# A nanobody against a VapC family toxin

A glutamine on one helix of the target, a type II toxin-antitoxin system VapC family toxin from Cytophagales, sat at the heart of the site, with the nanobody's CDR3 loop hydrogen-bonded to it. Every structure and binding effect described here was computed rather than measured.

Target: MAAGYLSDTNTLIDYLSEKYPTQALEWLDGIYETEAAISVINQIEALGFNFENPEEEQKCLQFVDASVIYPLDDEVVSRTIQLRKQVKIKLPDAIVAATALVHDLQLISRNTADFNKISGLVVINPYELPQS

Starting nanobody: QVQLAESGGGLVQAGGSLRLSCAASGRTFSDGYSGWFRQAPGKERDFVAGIIGSDDTTYYADSVKGRFTITRDNYKNTLYLQMDSLKPEDTAVYYCKGSPGENWFLRRNDVWGQGTLVTVSS

A model of the two together, with the target as the first chain:
């Protein structure tokens, strides 16, 4: 019954490129060992990203292959429409936020400014985790 | 637990060849992802070559493609890098890396060697 997590595209790219501080990478390791989950939008963006490092590209393919991928179904579409009427937000971000809301997931994203406007959405930025 | 040990580095003239070896103390290279990286002084560690254990698919950085060959001996649990047509810009400390297991994208499972120096003189 613990809430699950949804990762946006920048989160998986930054994780695979090891751009996060060590504590954030370790926190994400624990999450992804249990379950990696993304929206179909994030699948498209991640697989469309041009990694400079072939190893990172292969890890991205493997990450996506191992992930639970939430579709853009009717329930997500309806929530996305509602969100875009309520807040100014880009369509891809609105779909990701709606996916998290529909499935009761916590969103992992460095883009807290846009997502914090959305009532009921928990957003966690790995760059800003408390120092333990 | 798992330890990786590189060997085969040294000084070589431009145009020459070297073969690097990486011995593993365990089942590091039989599945997952294995590869070679290098770090020149003052630079970040760069990808050189990789091999996927499940189907032996190999990948190379553009700068070494056609000159370097990665291979694996699962019986000896050893990863190799054959480096031909060496150039001064190939000078670096070379590291082997293992990312074993089915979820090899998980960085916590990565294992690195301590490195072997390759110097290519002109």
């Amino acid at each position: 019954m613990a809430a699950g997590y949804l990762s946006d595209t920048n989160t998986l790219i930054d994780y695979l490129s090891e751009k996060y501080p060590t504590q954030a990478l370790e926190w994400l390791d624990g999450i992804y060992e249990t379950e990696a989950a993304i929206s179909v939008i994030n699948q498209i963006e991640a697989l469309g990203f041009n990694f400079e490092n072939p190893e990172e590209e292969q890890k991205c393919l493997q990450f996506v292959d191992a992930s639970v991928i939430y579709p853009l179904d009717d329930e997500v579409v309806s929530r996305t429409i509602q969100l875009r009427k309520q807040v100014k937000i880009k369509l891809p971000d609105a779909i990701v936020a709606a996916t998290a809301l529909v499935h009761d997931l916590q969103l992992i994203s460095r883009n807290t400014a846009d997502f914090n406007k959305i009532s009921g959405l928990v957003v966690i930025n790995p760059y800003e985790l408390p120092q333990s | 637990q798992v330890q990786l040990a590189e060997s085969g580095g040294g000084l070589v003239q431009a145009g020459g060849s070297l073969r690097l070896s990486c011995a593993a103390s365990g089942r590091t290279f039989s599945d997952g992802y294995s590869g070679w990286f290098r770090q020149a002084p003052g630079k970040e560690r760069d990808f050189v070559a990789g091999i996927i254990g499940s189907d032996d698919t190999t990948y190379y950085a553009d700068s070494v493609k056609g000159r370097f060959t990665i291979t694996r001996d699962n019986y000896k649990n050893t990863l190799y890098l054959q480096m031909d047509s060496l150039k001064p810009e190939d000078t670096a400390v070379y590291y082997c890396k293992g990312s074993p297991g089915e979820n090899w994208f998980l960085r916590r499972n990565d294992v690195w060697g301590q490195g072997t120096l390759v110097t290519v003189s002109s």

Numbering runs sequentially along each chain, without an antibody scheme. The glutamine was the target's Q62, flanked by Q58 and K59. On one side, the target's E55 met the binder's Y33, F37, F47 and K97. On the other, the binder's R107 and R108 reached the acidic E18, D29 and E33. Each round was compared with the baseline, the best design up to then.

## Round 1: W to Y at position 104

This CDR3 mutation made predicted binding weaker. The tryptophan had lain against the target's Q58, K59 and Q62. The smaller tyrosine gained a backbone hydrogen bond to Q62 but let go of Q58. Salt bridges from the binder's R107 to E18 and R108 to D29 also disappeared, perhaps because the loop shifted. The starting design stayed the baseline.

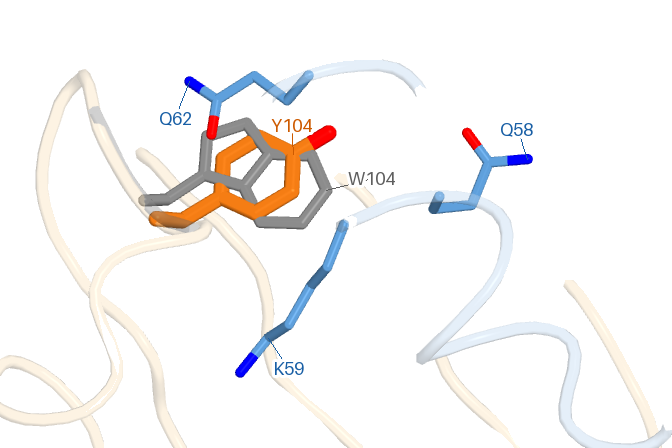
W to Y at position 104 beside the target's Q58, K59 and Q62, with the old side chain gray, the new one orange and target residues blue. The close-ups each come from a single predicted structure, whose polar contacts are dashed; the discussion ignores those that don't recur across predictions.

## Round 2: Y to Q at position 59, N to W at 103, W to F at 104

As a result of these mutations, predicted affinity increased, and all were carried forward. In CDR2, the binder's Q59 gave up the tyrosine's hydrogen bond to Q58 but rested against the target's P54 and Q58. Where asparagine had only grazed the target's Q62 and A66, W103 covered them with its broad ring. F104 kept the old packing and added a backbone hydrogen bond to Q62. The extra buried surface plausibly helped, though no mutation was isolated.

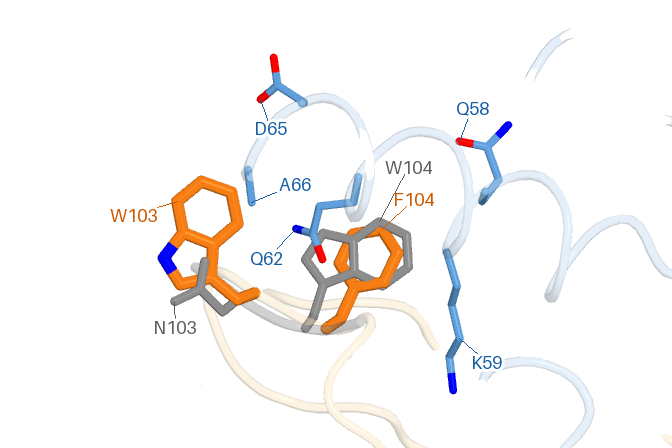
W to F at position 104 and N to W at 103, with the target's Q58, K59, Q62, D65 and A66.

## Round 3: Y to D at position 33, Q to Y at 59

This variant was predicted to underperform the baseline badly, and it could not be placed reliably on the target. The binder's Y33, in CDR1, had leaned on E55 and Q58, so aspartate there would put like charges together. That seems the likelier problem, since the starting design had accommodated tyrosine at 59.

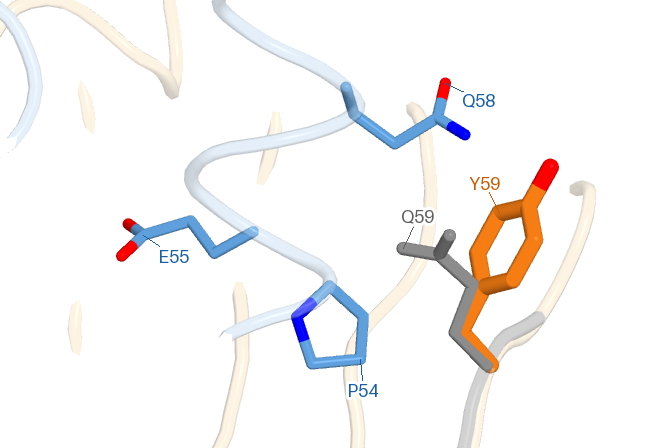
Q to Y at position 59, laid onto the earlier design's pose near the target's P54, E55 and Q58.

## Round 4: L to I at position 106

In terms of predicted binding, this CDR3 mutation left the nanobody far inferior to the baseline. Leucine had sat against the target's Y32 and E33, and the variant had no dependable docked structure. The contacts do not explain so large a response to an isomer.

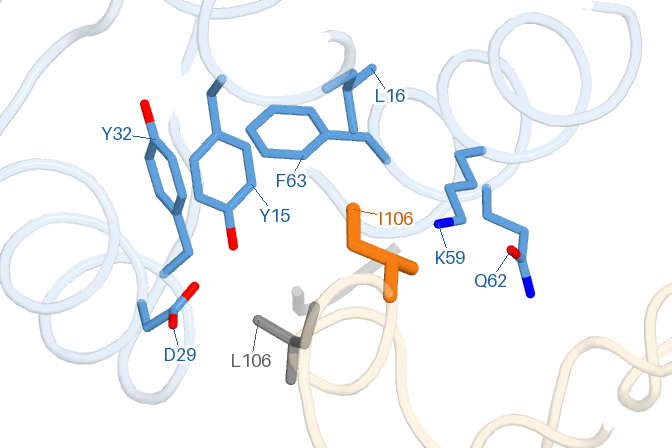
L to I at position 106, with the target's Y15, D29, Y32 and F63.

## Round 5: S to Q at position 99, W to T at 103, L to V at 106

The outcome was a large predicted loss of binding, with the binding mode unresolved. The binder's S99 had hydrogen-bonded to K59, and glutamine may have been too long for that role. Threonine and valine also offered less surface to the target's Q62 and A66, and Y32 and E33, respectively.

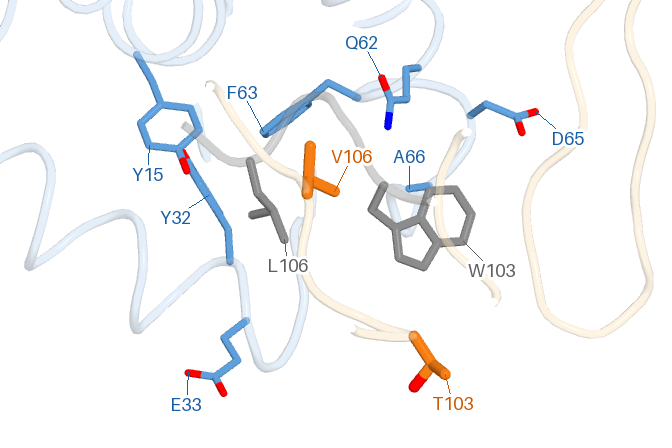
L to V at position 106 and W to T at 103, with the target's Y32, E33, Q62 and A66.

## Round 6: Y to F at position 33, F to P at 104

These mutations made modelled binding much weaker. The binder's F33 kept E55 but lost Q58. P104 touched only Q62, giving up Q58, K59 and the backbone hydrogen bond, and the bond from S99 to K59 went too. Proline lacks both an aromatic face and a backbone NH, making it the natural suspect, although the missing tyrosine hydroxyl may have contributed.

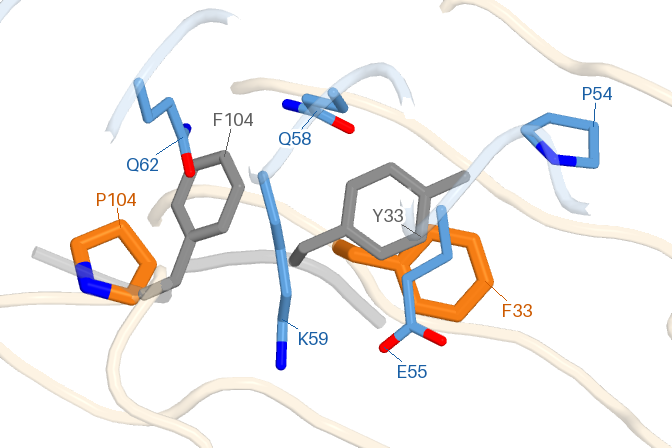
F to P at position 104 and Y to F at 33, with the target's E55, Q58, K59 and Q62.

## Round 7: F to I at position 105

With this mutation alone, predicted affinity fell steeply and no trustworthy complex emerged. The binder's F105 had nestled among the target's K59, Q62, F63 and A66, its backbone bonded to Q62. A shorter, branched side chain probably could not fill the space beside F63 as the ring had.

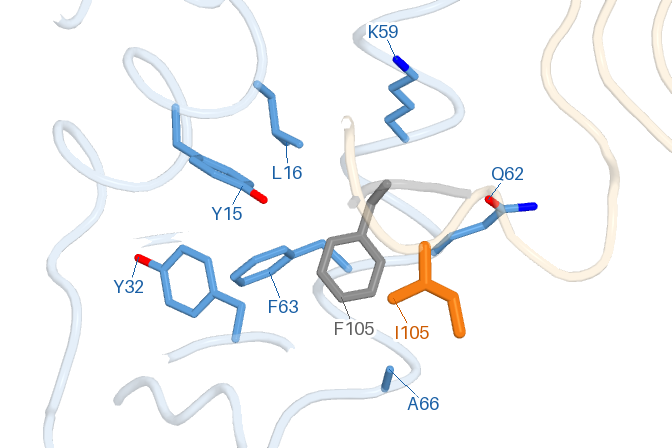
F to I at position 105, with the target's Y32, K59, Q62, F63 and A66.

## Round 8: S to L at position 99, E to R at 102

The nanobody carrying this pair fell far short of the baseline in computed binding, and its placement was uncertain. Leucine could not replace the serine's hydrogen bond to the target's K59. The binder's E102 had held Q62 through its backbone, so the contacts say little about arginine there.

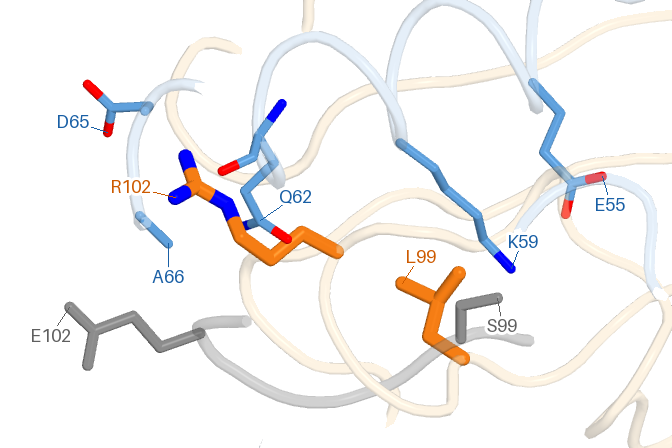
E to R at position 102 and S to L at 99, laid onto the earlier design's pose near the target's E55, K59 and Q62.

## Round 9: E to K at position 102, F to Y at 104

For binding, these mutations were predicted to make the nanobody superior, and it became the baseline. The binder's Y104 kept the phenylalanine's contacts and added a hydrogen bond to Q58, presumably through its hydroxyl, while Q59 slipped off that residue. K102 retained the backbone bond to Q62 and may have suited the acidic surroundings, though it formed no salt bridge. Either could be responsible. Tyrosine had missed Q58 in round 1, so its value seemed to depend on its neighbours.

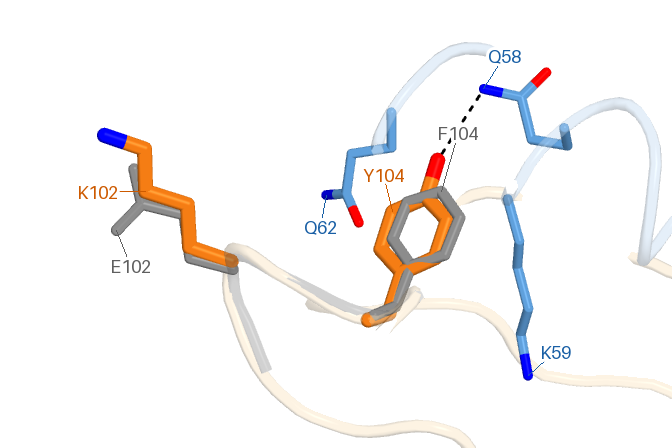
F to Y at position 104 and E to K at 102, with the target's Q58, K59 and Q62.

## Round 10: Y to L at position 33, K to S at 97, R to Y at 108

The result was a heavy loss of predicted binding, without a credible docking. The mutations removed the salt bridges from the binder's K97 to E55 and R108 to E33, plus the ring lying on E55 and Q58. Stripping positive charges from opposite an acidic surface was probably costly.

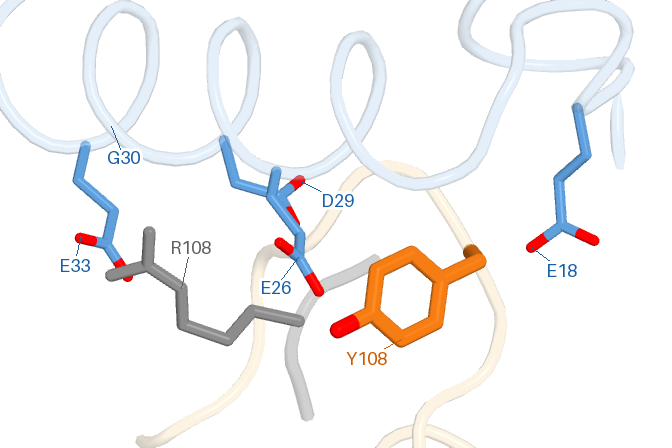
R to Y at position 108, laid onto the earlier design's pose near the target's D29, G30 and E33.

## Round 11: W to G at position 103, D to G at 110

The glycines made predicted binding far weaker and left the complex undefined. The binder's W103 had covered Q62 and A66, and D110 had paired with the target's K59, despite lying near the like-charged E18. Glycine could do neither job and may also have loosened CDR3.

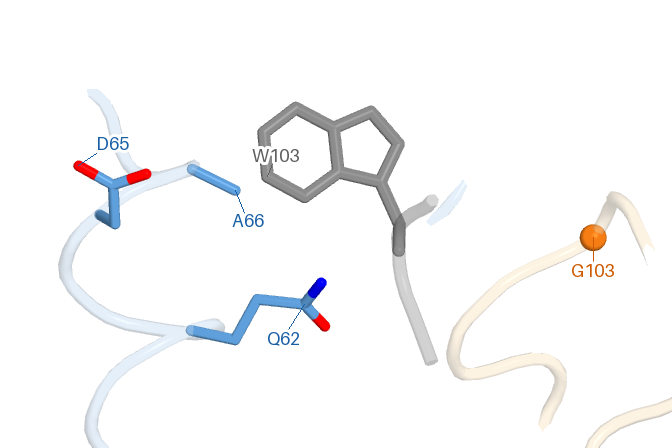
W to G at position 103, laid onto the earlier design's pose near the target's Q62, D65 and A66.

## Round 12: Y to W at position 33, Y to K at 104, R to P at 108

Following these mutations, computed affinity dropped sharply, and the model settled on no reliable arrangement. Lysine at 104 traded a ring for a positive charge beside the target's K59, proline removed the salt bridge to E33, and tryptophan added bulk near E55. Any of these could have mattered.

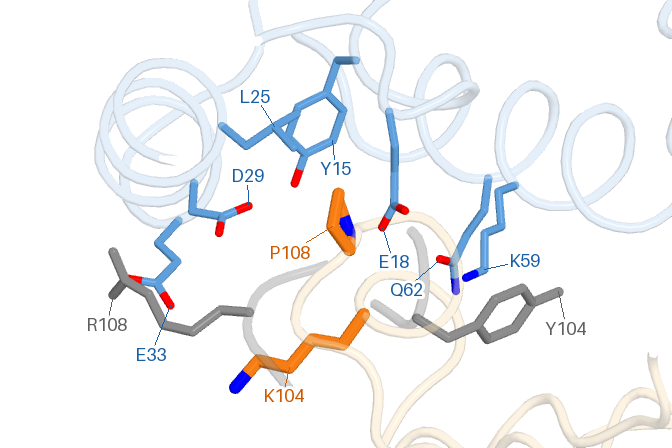
Y to K at position 104 and R to P at 108, laid onto the earlier design's pose near the target's D29, E33, K59 and Q62.

## Round 13: Y to I at position 104, L to I at 106

This variant trailed the baseline by a wide margin in predicted binding. The binder's I106 kept Y32 and E33, and I104 still touched Q58, K59 and Q62. However, the hydrogen bond to Q58 vanished, as did the backbone bonds to Q62 from positions 102, 104 and 105. New ones to the target's K59 and Y15 suggested that the loop had reseated.

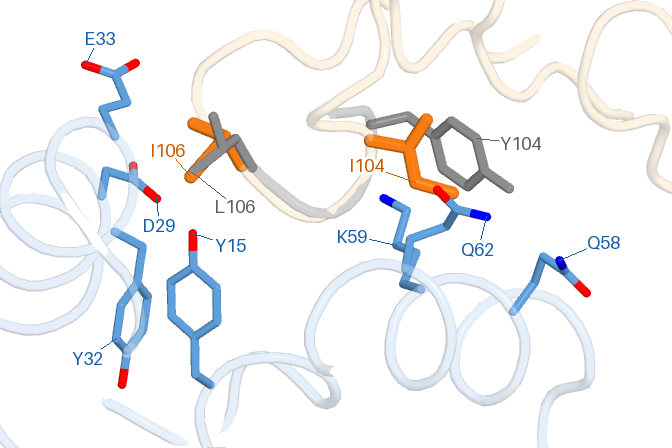
Y to I at position 104 and L to I at 106, with the target's Y32, E33, Q58, K59 and Q62.

## Round 14: L to I at position 106

In predicted binding, this mutation put the nanobody ahead of the baseline, and it was kept. Isoleucine touched the target's Y32 and E33 just as leucine had, so the contacts do not explain the gain. The same mutation had fared badly in round 4, before K102 and Y104 arrived, which suggests a dependence on loop context. This round also pointed to I104 as the problem in round 13.

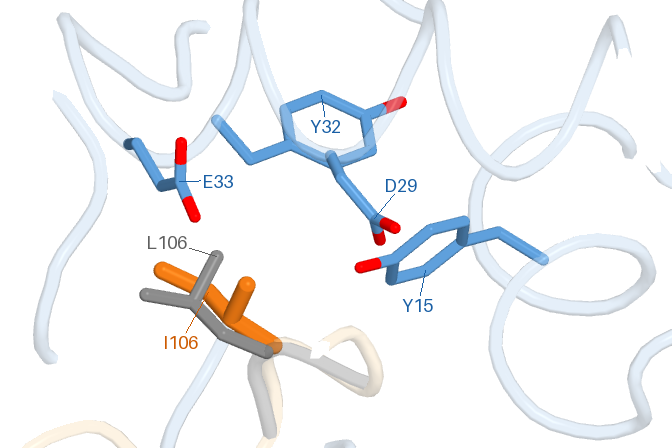
L to I at position 106, with the target's Y15, D29, Y32 and E33.

## Round 15: Y to R at position 104, I to L at 106, D to M at 110

The outcome was a large loss of modelled binding, with no convincing placement. Arginine brought positive charge toward the target's K59, while methionine removed the salt bridge to it. Leucine at 106 had served in earlier baselines, so it seems the least likely cause.

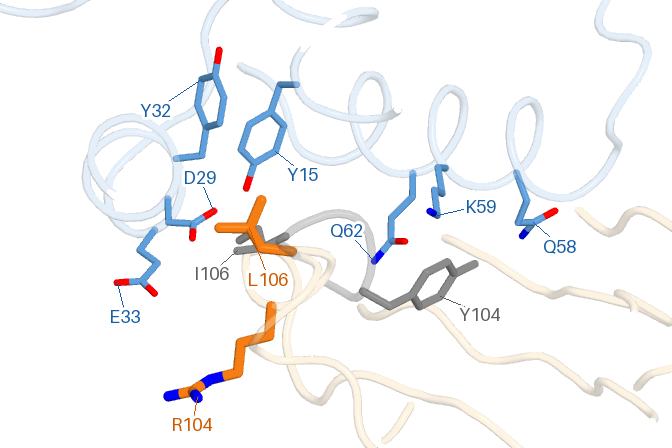
I to L at position 106 and Y to R at 104, with the target's Y32, E33, Q58, K59 and Q62.

## The best design

The round 14 nanobody was the best overall, with a confidently modelled interface and far better predicted binding than the start. It carried Q59, K102, W103, Y104 and I106.

Its sequence: QVQLAESGGGLVQAGGSLRLSCAASGRTFSDGYSGWFRQAPGKERDFVAGIIGSDDTTQYADSVKGRFTITRDNYKNTLYLQMDSLKPEDTAVYYCKGSPGKWYFIRRNDVWGQGTLVTVSS

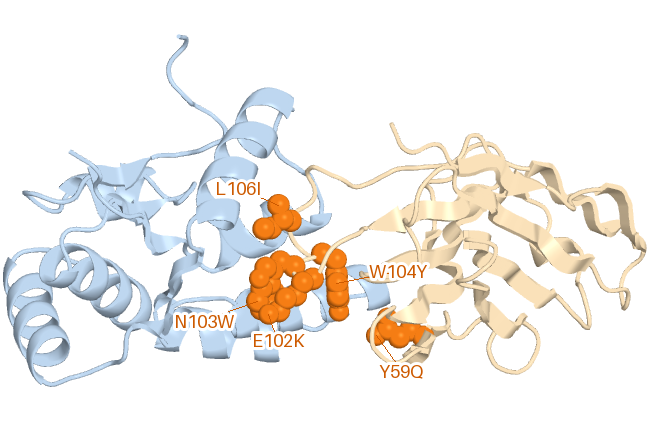
The whole final complex, target pale blue and binder pale orange, with side chains that differ from the start as orange spheres.

## What this target wants

The predictions favored an aromatic run in CDR3 along the helix bearing the target's Q62: W103 over A66, Y104 reaching Q58, and F105 against F63. The backbone at binder positions 102, 104 and 105 gripped Q62 itself. Position 106 suited leucine or isoleucine against the target's Y32 and E33, depending on the rest of the loop.

Around that core, the favored designs kept complementary charges: the binder's K97 with E55, R107 with E18 and D29, R108 with E33, and D110 with K59. They also kept a small S99 bonded to K59, and Y33, F37 and F47 around the target's E55.

The clearest predicted penalties came from swapping the ring at 104 or 105 for isoleucine. Variants that shrank 103, replaced Y33 or S99, put proline or positive charge at 104, or removed salt-bridging side chains also did poorly, though those mutations were only tested in combination.